Interviewer: The target is a MarR family winged helix-turn-helix transcriptional regulator from uncultured Oscillibacter sp.: MQDNPQAIGRITRCFAQFAVLHRTYLEFCRKALSDDGLSRTEIGLLLALTENCNAANDLCRALPLSKGMVSQALAALQKKELLVIDRSPEDRRVHPISLTPRGEAVVQRLERAASAFLARMMQGVEESEMARAEDTMKKIQQNMEQIKGTL

The starting binder is a nanobody, numbered sequentially along its chain: QVQLQESGGGLVQAGDSLRLSCAASGRTDSINTMGWFRQAPGKEREFVAASRWNEYYADSVKGRFTISRNNAKNTVYLQMNSLKPEDTAVYYCVASPRLFAYLLRRPENVDYWGQGTQVTVSS

Predicted structure:
Amino acid sequence: MQDNPQAIGRITRCFAQFAVLHRTYLEFCRKALSDDGLSRTEIGLLLALTENCNAANDLCRALPLSKGMVSQALAALQKKELLVIDRSPEDRRVHPISLTPRGEAVVQRLERAASAFLARMMQGVEESEMARAEDTMKKIQQNMEQIKGTL
Amino acid sequence: QVQLQESGGGLVQAGDSLRLSCAASGRTDSINTMGWFRQAPGKEREFVAASRWNEYYADSVKGRFTISRNNAKNTVYLQMNSLKPEDTAVYYCVASPRLFAYLLRRPENVDYWGQGTQVTVSS
Repeated sequence: MQDNPQAIGRITRCFAQFAVLHRTYLEFCRKALSDDGLSRTEIGLLLALTENCNAANDLCRALPLSKGMVSQALAALQKKELLVIDRSPEDRRVHPISLTPRGEAVVQRLERAASAFLARMMQGVEESEMARAEDTMKKIQQNMEQIKGTL
Repeated sequence: QVQLQESGGGLVQAGDSLRLSCAASGRTDSINTMGWFRQAPGKEREFVAASRWNEYYADSVKGRFTISRNNAKNTVYLQMNSLKPEDTAVYYCVASPRLFAYLLRRPENVDYWGQGTQVTVSS
């Protein structure tokens, strides 16, 4: 990134916009699934599982939540019979998480809510605009990974 | 309409590797997820792998198979290492507009199927 003042200003506005978008997305999904009685944290966990975050440590890295909050939300989802956590004593660092058939039904409803929200959010956005945005985000993510390697 | 064309199948020995390819054509702008199923003789079709943002694998192939995708070519690949006789099956390329690749684990959630390519692993 070579044109620092303008690019820095644009990306900081994008960060704020992404935060609002993500919060709005979670809230839309929670309201659409209101009969399921799921908290926003529980919705966020289910969404993370659909993105191949299938162990407790992965969820702690992927979500801005403490270990305790992740553990509490996982326990709540397990009590609702939406997921199962493999607590094998042989691998204390990895507890695989899988959805039950009831959990999969909830995730199907969640997919419908997510698709409906995203379709409306993307009205008026051209495919070429998204392709350029994806290329730009890929470059930024590569730089972020390099920075993470030095922290 | 989306058409899927698999290639790369064949006869190999146990322990060998194969790489499957699948090219999508037609209205590919609606495809969010691509992946692979397989069907062994006398068995139902079973999920192998799916790719969208992240990769999903069946437990039986984790660590041995790798899915990758070239979005510019609308092509998905399945690198199959350390093949076993129980991997013998017809391998089907699949595609879907579904947002969540996790849901493609069920064949009823698949929108488009390829014709299949035979993989035979002899002992």

All structures and binding effects here are computed and would need experimental confirmation.

What is the impact on binding of histidine in place of Tyr56 and isoleucine in place of binder Leu99? The tyrosine touches target Asn52; the leucine, target Glu111, Ala114 and Leu118.

Designer: Predicted binding strength is essentially unaffected, so the starting design stays. His56 still meets target Asn52. Ile99 keeps a backbone hydrogen bond to target Glu111 but rests only against Ala114, suggesting the leucine's other packing is dispensable.

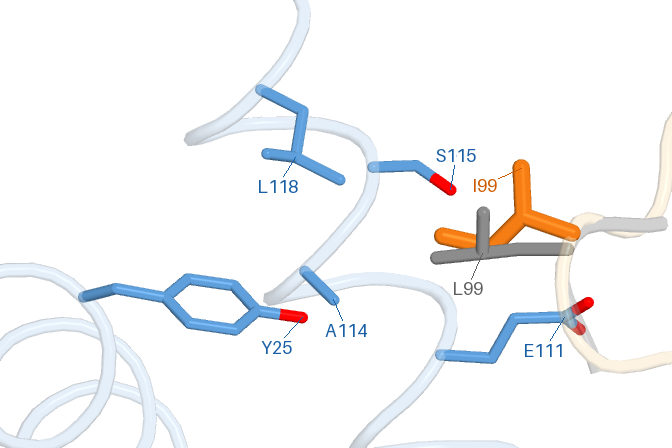
Isoleucine (orange) in place of binder Leu99 (gray), with target Glu111, Ala114 and Leu118 in blue. The close-ups each come from a single predicted structure, whose polar contacts are dashed; the description keeps to bonds found in a majority of the models.

Interviewer: How would you characterise glycine in place of Arg52 with tyrosine in place of Asp59? Neither original residue steadily contacts the target.

Designer: Favourable: predicted binding improves, and both mutations carry forward. Gly52 makes no steady contact, while Tyr59 grazes target Asn54 and Val94. The binder shifts, so its Trp53 takes over target Ala114 and Leu118 from its Leu99. That repositioning may explain the gain, though neither mutation is isolated.

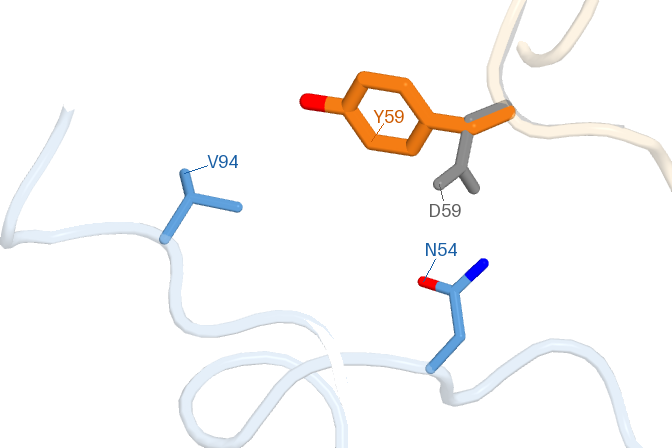
Tyrosine in place of Asp59 near target Asn54 and Val94, with the old binder overlaid on the new pose.

Interviewer: Could histidine in place of Tyr102, which lies against target Thr50 and Leu99, give a tighter hold?

Designer: No, the modelled hold is looser, so tyrosine stays. Histidine touches the same residues, but its smaller, more polar ring probably suits this largely nonpolar patch less well.

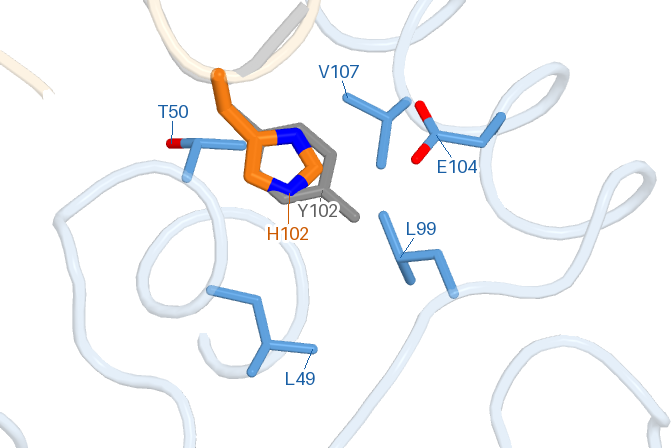
Histidine in place of Tyr102, beside target Leu49, Thr50 and Leu99.

Interviewer: Do phenylalanine in place of binder Leu99 and tyrosine in place of Phe100 weaken or strengthen binding? The leucine touches target Glu111, while Phe100 sits among target Leu47, Thr50, Val107, Leu110 and Glu111.

Designer: They weaken predicted binding and are dropped. Phe99 adds contact with target Ser115, but Tyr100 loses target Thr50 and Leu110. Its hydroxyl may fit this hydrophobic pocket poorly, although either mutation could be responsible.

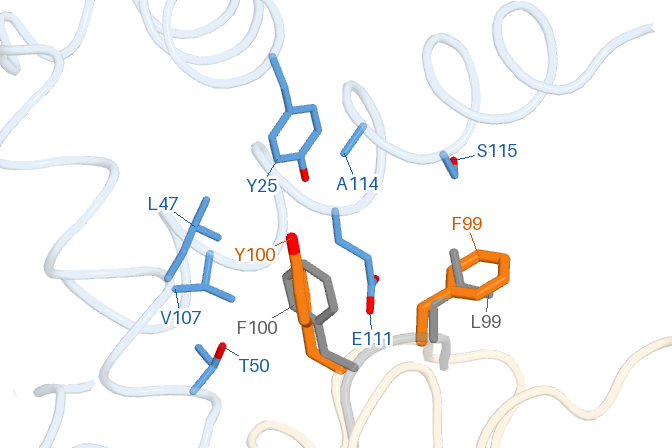
Phenylalanine in place of binder Leu99 and tyrosine in place of Phe100, near target Leu47, Glu111 and Ser115.

Interviewer: What impact comes from leucine in place of Phe100 in that pocket, plus histidine in place of Tyr57, whose backbone bonds to target Asn52?

Designer: Computed binding strength is about the same, so neither is kept. His57 preserves the backbone bond, while Leu100 retains only its contacts with target Glu111. The contacts don't explain why losing so much packing is tolerated.

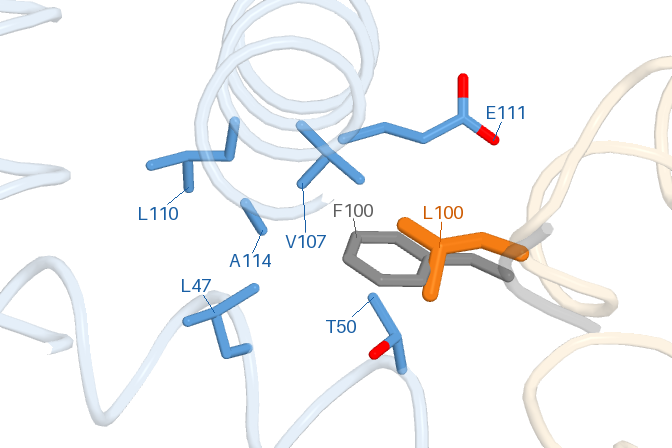
Leucine in place of Phe100, among target Leu47, Val107, Leu110 and Glu111.

Interviewer: Characterise the effect of aspartate in place of Tyr102, against target Thr50 and Leu99.

Designer: Strongly unfavourable: predicted binding suffers greatly, and tyrosine remains. No reliable binding arrangement emerges. Burying a short, charged side chain against nonpolar surface is probably costly.

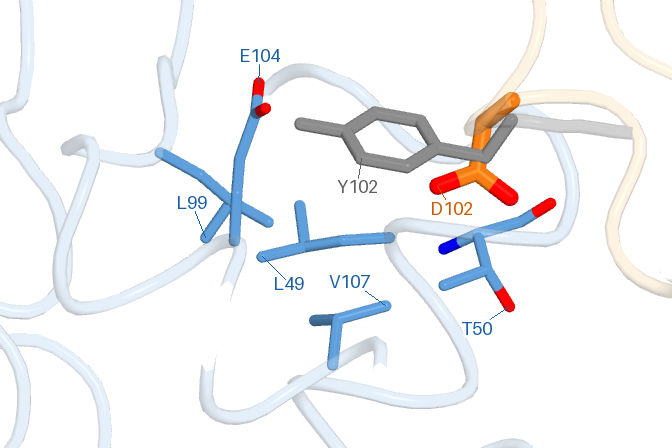
Aspartate in place of Tyr102, overlaid on the earlier pose near target Thr50 and Leu99.

Interviewer: Could leucine in place of Tyr102, on that same patch, tighten the hold?

Designer: Yes, a tighter hold is predicted, making this the best design so far. Leu102 keeps target Thr50 and Leu99 and adds Leu49; elsewhere, binder Lys62 gains a hydrogen bond to target Asn54. Considering histidine and aspartate too, the patch seems to prefer an aliphatic side chain.

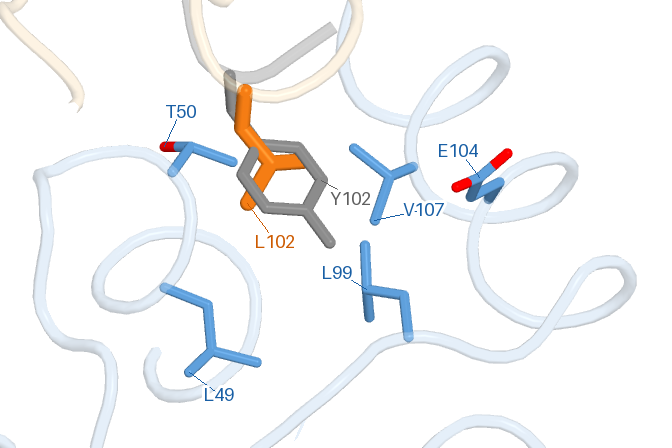
Leucine in place of Tyr102, beside target Leu49, Thr50 and Leu99.

Interviewer: Is binding weakened or strengthened by asparagine in place of Arg98 and isoleucine in place of binder Leu99? The arginine touches target Gln108 and forms a salt bridge with target Glu111, which the leucine also contacts.

Designer: It is greatly weakened in the prediction, so both are discarded. Ile99 keeps the leucine's contacts, but Asn98 offers only a hydrogen bond to target Glu111. Since isoleucine was tolerated in an earlier pair, the lost salt bridge is the likelier cause.

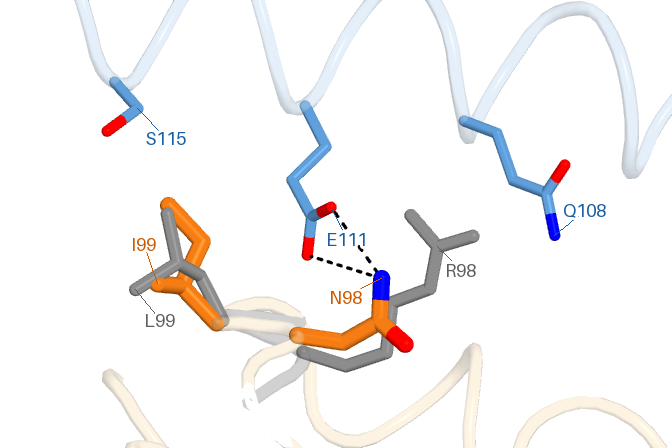
Asparagine in place of Arg98 and isoleucine in place of binder Leu99, near target Gln108, Glu111 and Ser115.

Interviewer: Identify the impact of tyrosine in place of Leu103, which rests on target Val107 and Gln108.

Designer: Expected binding strength decreases sharply, so leucine stays. The binder cannot be placed with confidence; perhaps the ring is too bulky to lie against this helix.

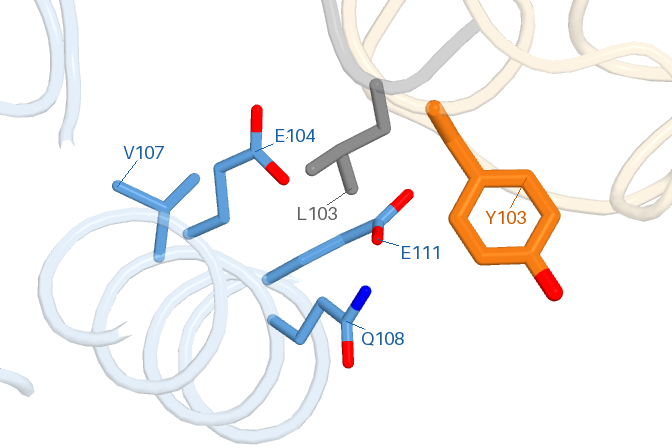
Tyrosine in place of Leu103, beside target Glu104, Val107, Gln108 and Glu111.

Interviewer: How would you characterise aspartate in place of Tyr56, lysine in place of binder Leu99, isoleucine in place of Leu102 and tryptophan in place of Arg106? On the target, the originals respectively touch Asn52 and Asn54; Glu111; Leu49, Thr50 and Leu99; and Glu104, through a salt bridge.

Designer: Favourable: modelled binding improves, and all four carry forward. Asp56 only brushes the asparagines, and Ile102 loses target Leu49. However, Lys99 adds target Ser115, and Trp106 lies against target Leu99 and Glu104. Binder Tyr59 also reaches target Pro96. Broader packing may outweigh the lost salt bridge, but no single mutation can be credited.

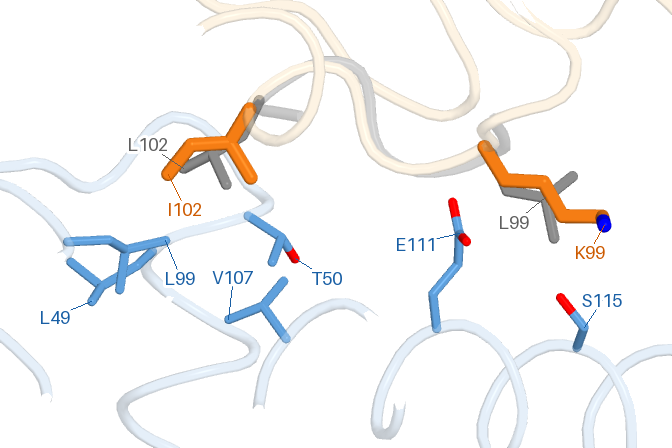
Lysine in place of binder Leu99 and isoleucine in place of Leu102, near target Thr50, Leu99, Glu111 and Ser115.

Interviewer: Could the hold tighten with asparagine in place of Tyr57, methionine in place of Arg98, valine in place of Phe100 and leucine in place of Ile102? The originals respectively meet the target's Asn52 (lightly), Gln108 and Glu111, the pocket, and the Thr50 patch.

Designer: No, the predicted hold is far looser, with no dependable pose, and none is kept. Leucine already suited position 102, so suspicion falls mainly on the lost charge at 98 and the small valine at 100.

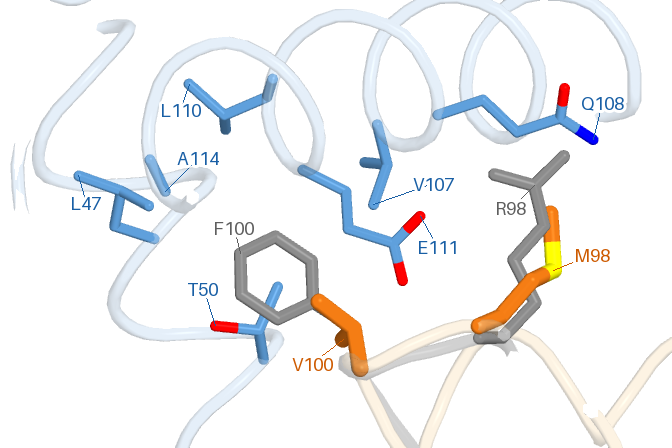
Methionine in place of Arg98 and valine in place of Phe100, overlaid on the earlier pose near target Leu47, Gln108 and Glu111.

Interviewer: Does binding weaken or strengthen with histidine in place of binder Asn54, lysine in place of Arg98, tyrosine in place of Phe100 and serine in place of Ile102? The asparagine hydrogen-bonds to target Glu51; the others sit as just described.

Designer: Computed binding weakens greatly, and the best design so far stands. The model settles on no clear complex. Hydroxyls at two nonpolar sites are a plausible cause, though the other mutations may contribute.

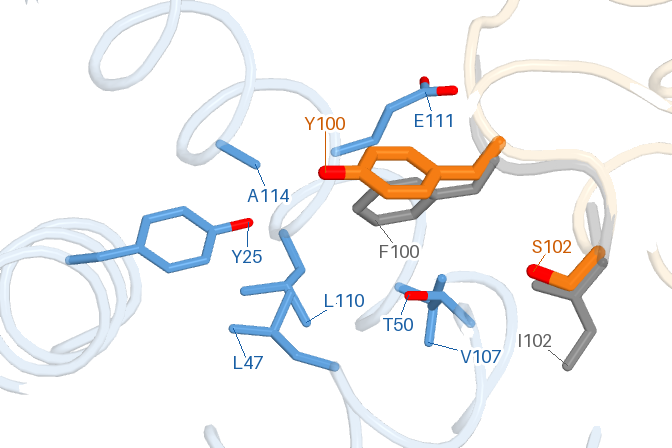
Tyrosine in place of Phe100 and serine in place of Ile102, overlaid on the earlier pose near target Leu47, Thr50 and Val107.

Interviewer: What is the impact of tyrosine in place of Phe100 alone, in the pocket around target Leu47 and Leu110?

Designer: Predicted binding strength decreases steeply, so phenylalanine stays. No trustworthy pose remains, although the only addition is a hydroxyl. The pocket probably lacks the room or a hydrogen-bonding partner for it.

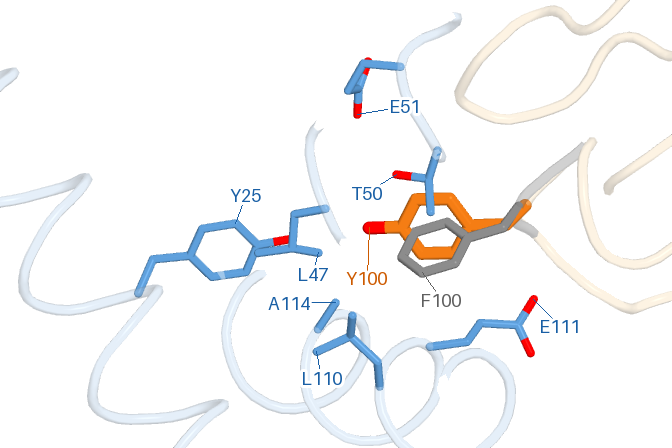
Tyrosine in place of Phe100, overlaid on the earlier pose near target Leu47, Thr50 and Leu110.

Interviewer: Characterise leucine in place of binder Asn54, glutamine in place of Arg98, serine in place of Phe100 and glutamine in place of Leu103. The originals respectively contact the target's Glu51, Gln108 and Glu111, the pocket, and the helix face around Val107.

Designer: Very unfavourable: expected binding suffers badly, and all are dropped. The binder's placement is uncertain, plausibly because a salt bridge and two hydrophobic side chains disappear together.

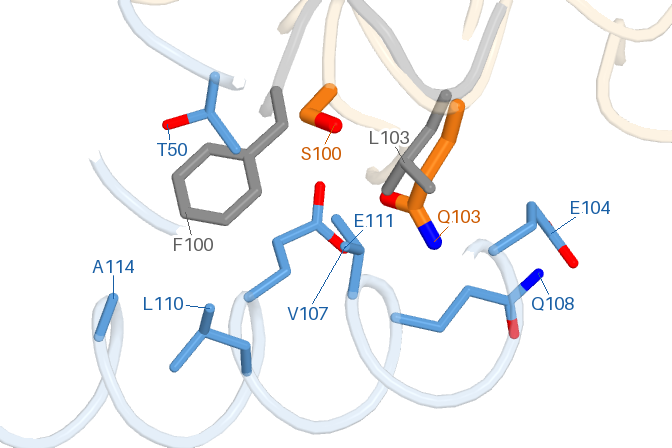
Serine in place of Phe100 and glutamine in place of Leu103, overlaid on the earlier pose near target Val107, Leu110 and Glu111.

Interviewer: Could tyrosine in place of Asp56, histidine in place of Tyr57, serine in place of Pro97 and glutamine in place of Arg105 give a tighter hold? The first two skim the target's Asn52 loop; the others have no steady contact.

Designer: Yes, the modelled hold is tighter, and all four are kept. Tyr56 rests against target Asn52 and Asn54, and His57 hydrogen-bonds to both. Binder Glu55 and Lys62 gain bonds to target Asn52's backbone, while Ser97 and Gln105 make no lasting contact. Closer pairing with this loop probably helps, though individual contributions are unresolved.

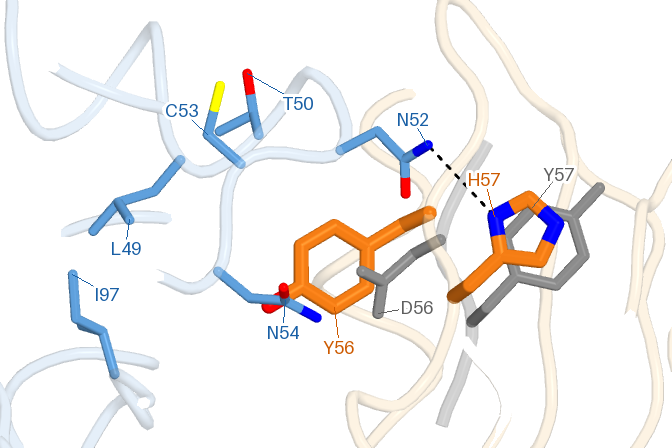
Tyrosine in place of Asp56 and histidine in place of Tyr57, beside target Asn52, Cys53 and Asn54.

Interviewer: Which design is best overall?

Designer: That last one, predicted to bind far better than the start: QVQLQESGGGLVQAGDSLRLSCAASGRTDSINTMGWFRQAPGKEREFVAASGWNEYHAYSVKGRFTISRNNAKNTVYLQMNSLKPEDTAVYYCVASSRKFAILLQWPENVDYWGQGTQVTVSS

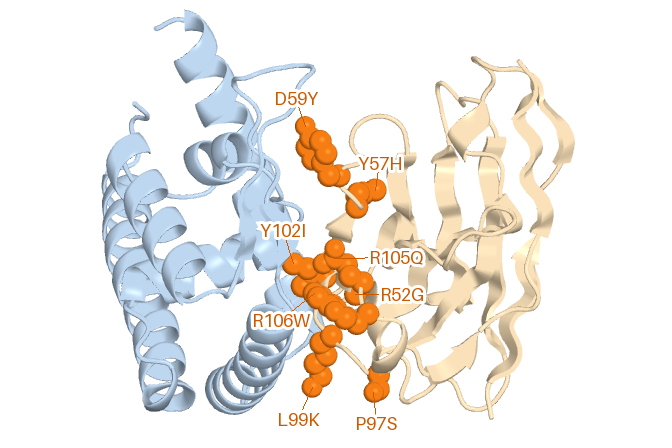
The final complex, with the target pale blue, the binder pale orange and side chains that differ from the start as orange spheres.

Interviewer: What does this target want from a binder?

Designer: The predictions favour a hydrophobic core in CDR3: phenylalanine at 100 for the pocket, leucine or isoleucine at 102 against target Thr50 and Leu99, and leucine at 103 on the helix. Beside these, Arg98 pairs with target Glu111. Position 99 is more permissive, bonding through its backbone, and 106 accepts tryptophan.

In CDR2, the favoured design sets Trp53 against target Ala114 and Leu118, with Tyr56 packing and His57 hydrogen-bonding along the target's Asn52 loop.

The predictions argue against tyrosine at 100 or 103, histidine or aspartate at 102 and, less certainly because it never changes alone, replacing Arg98.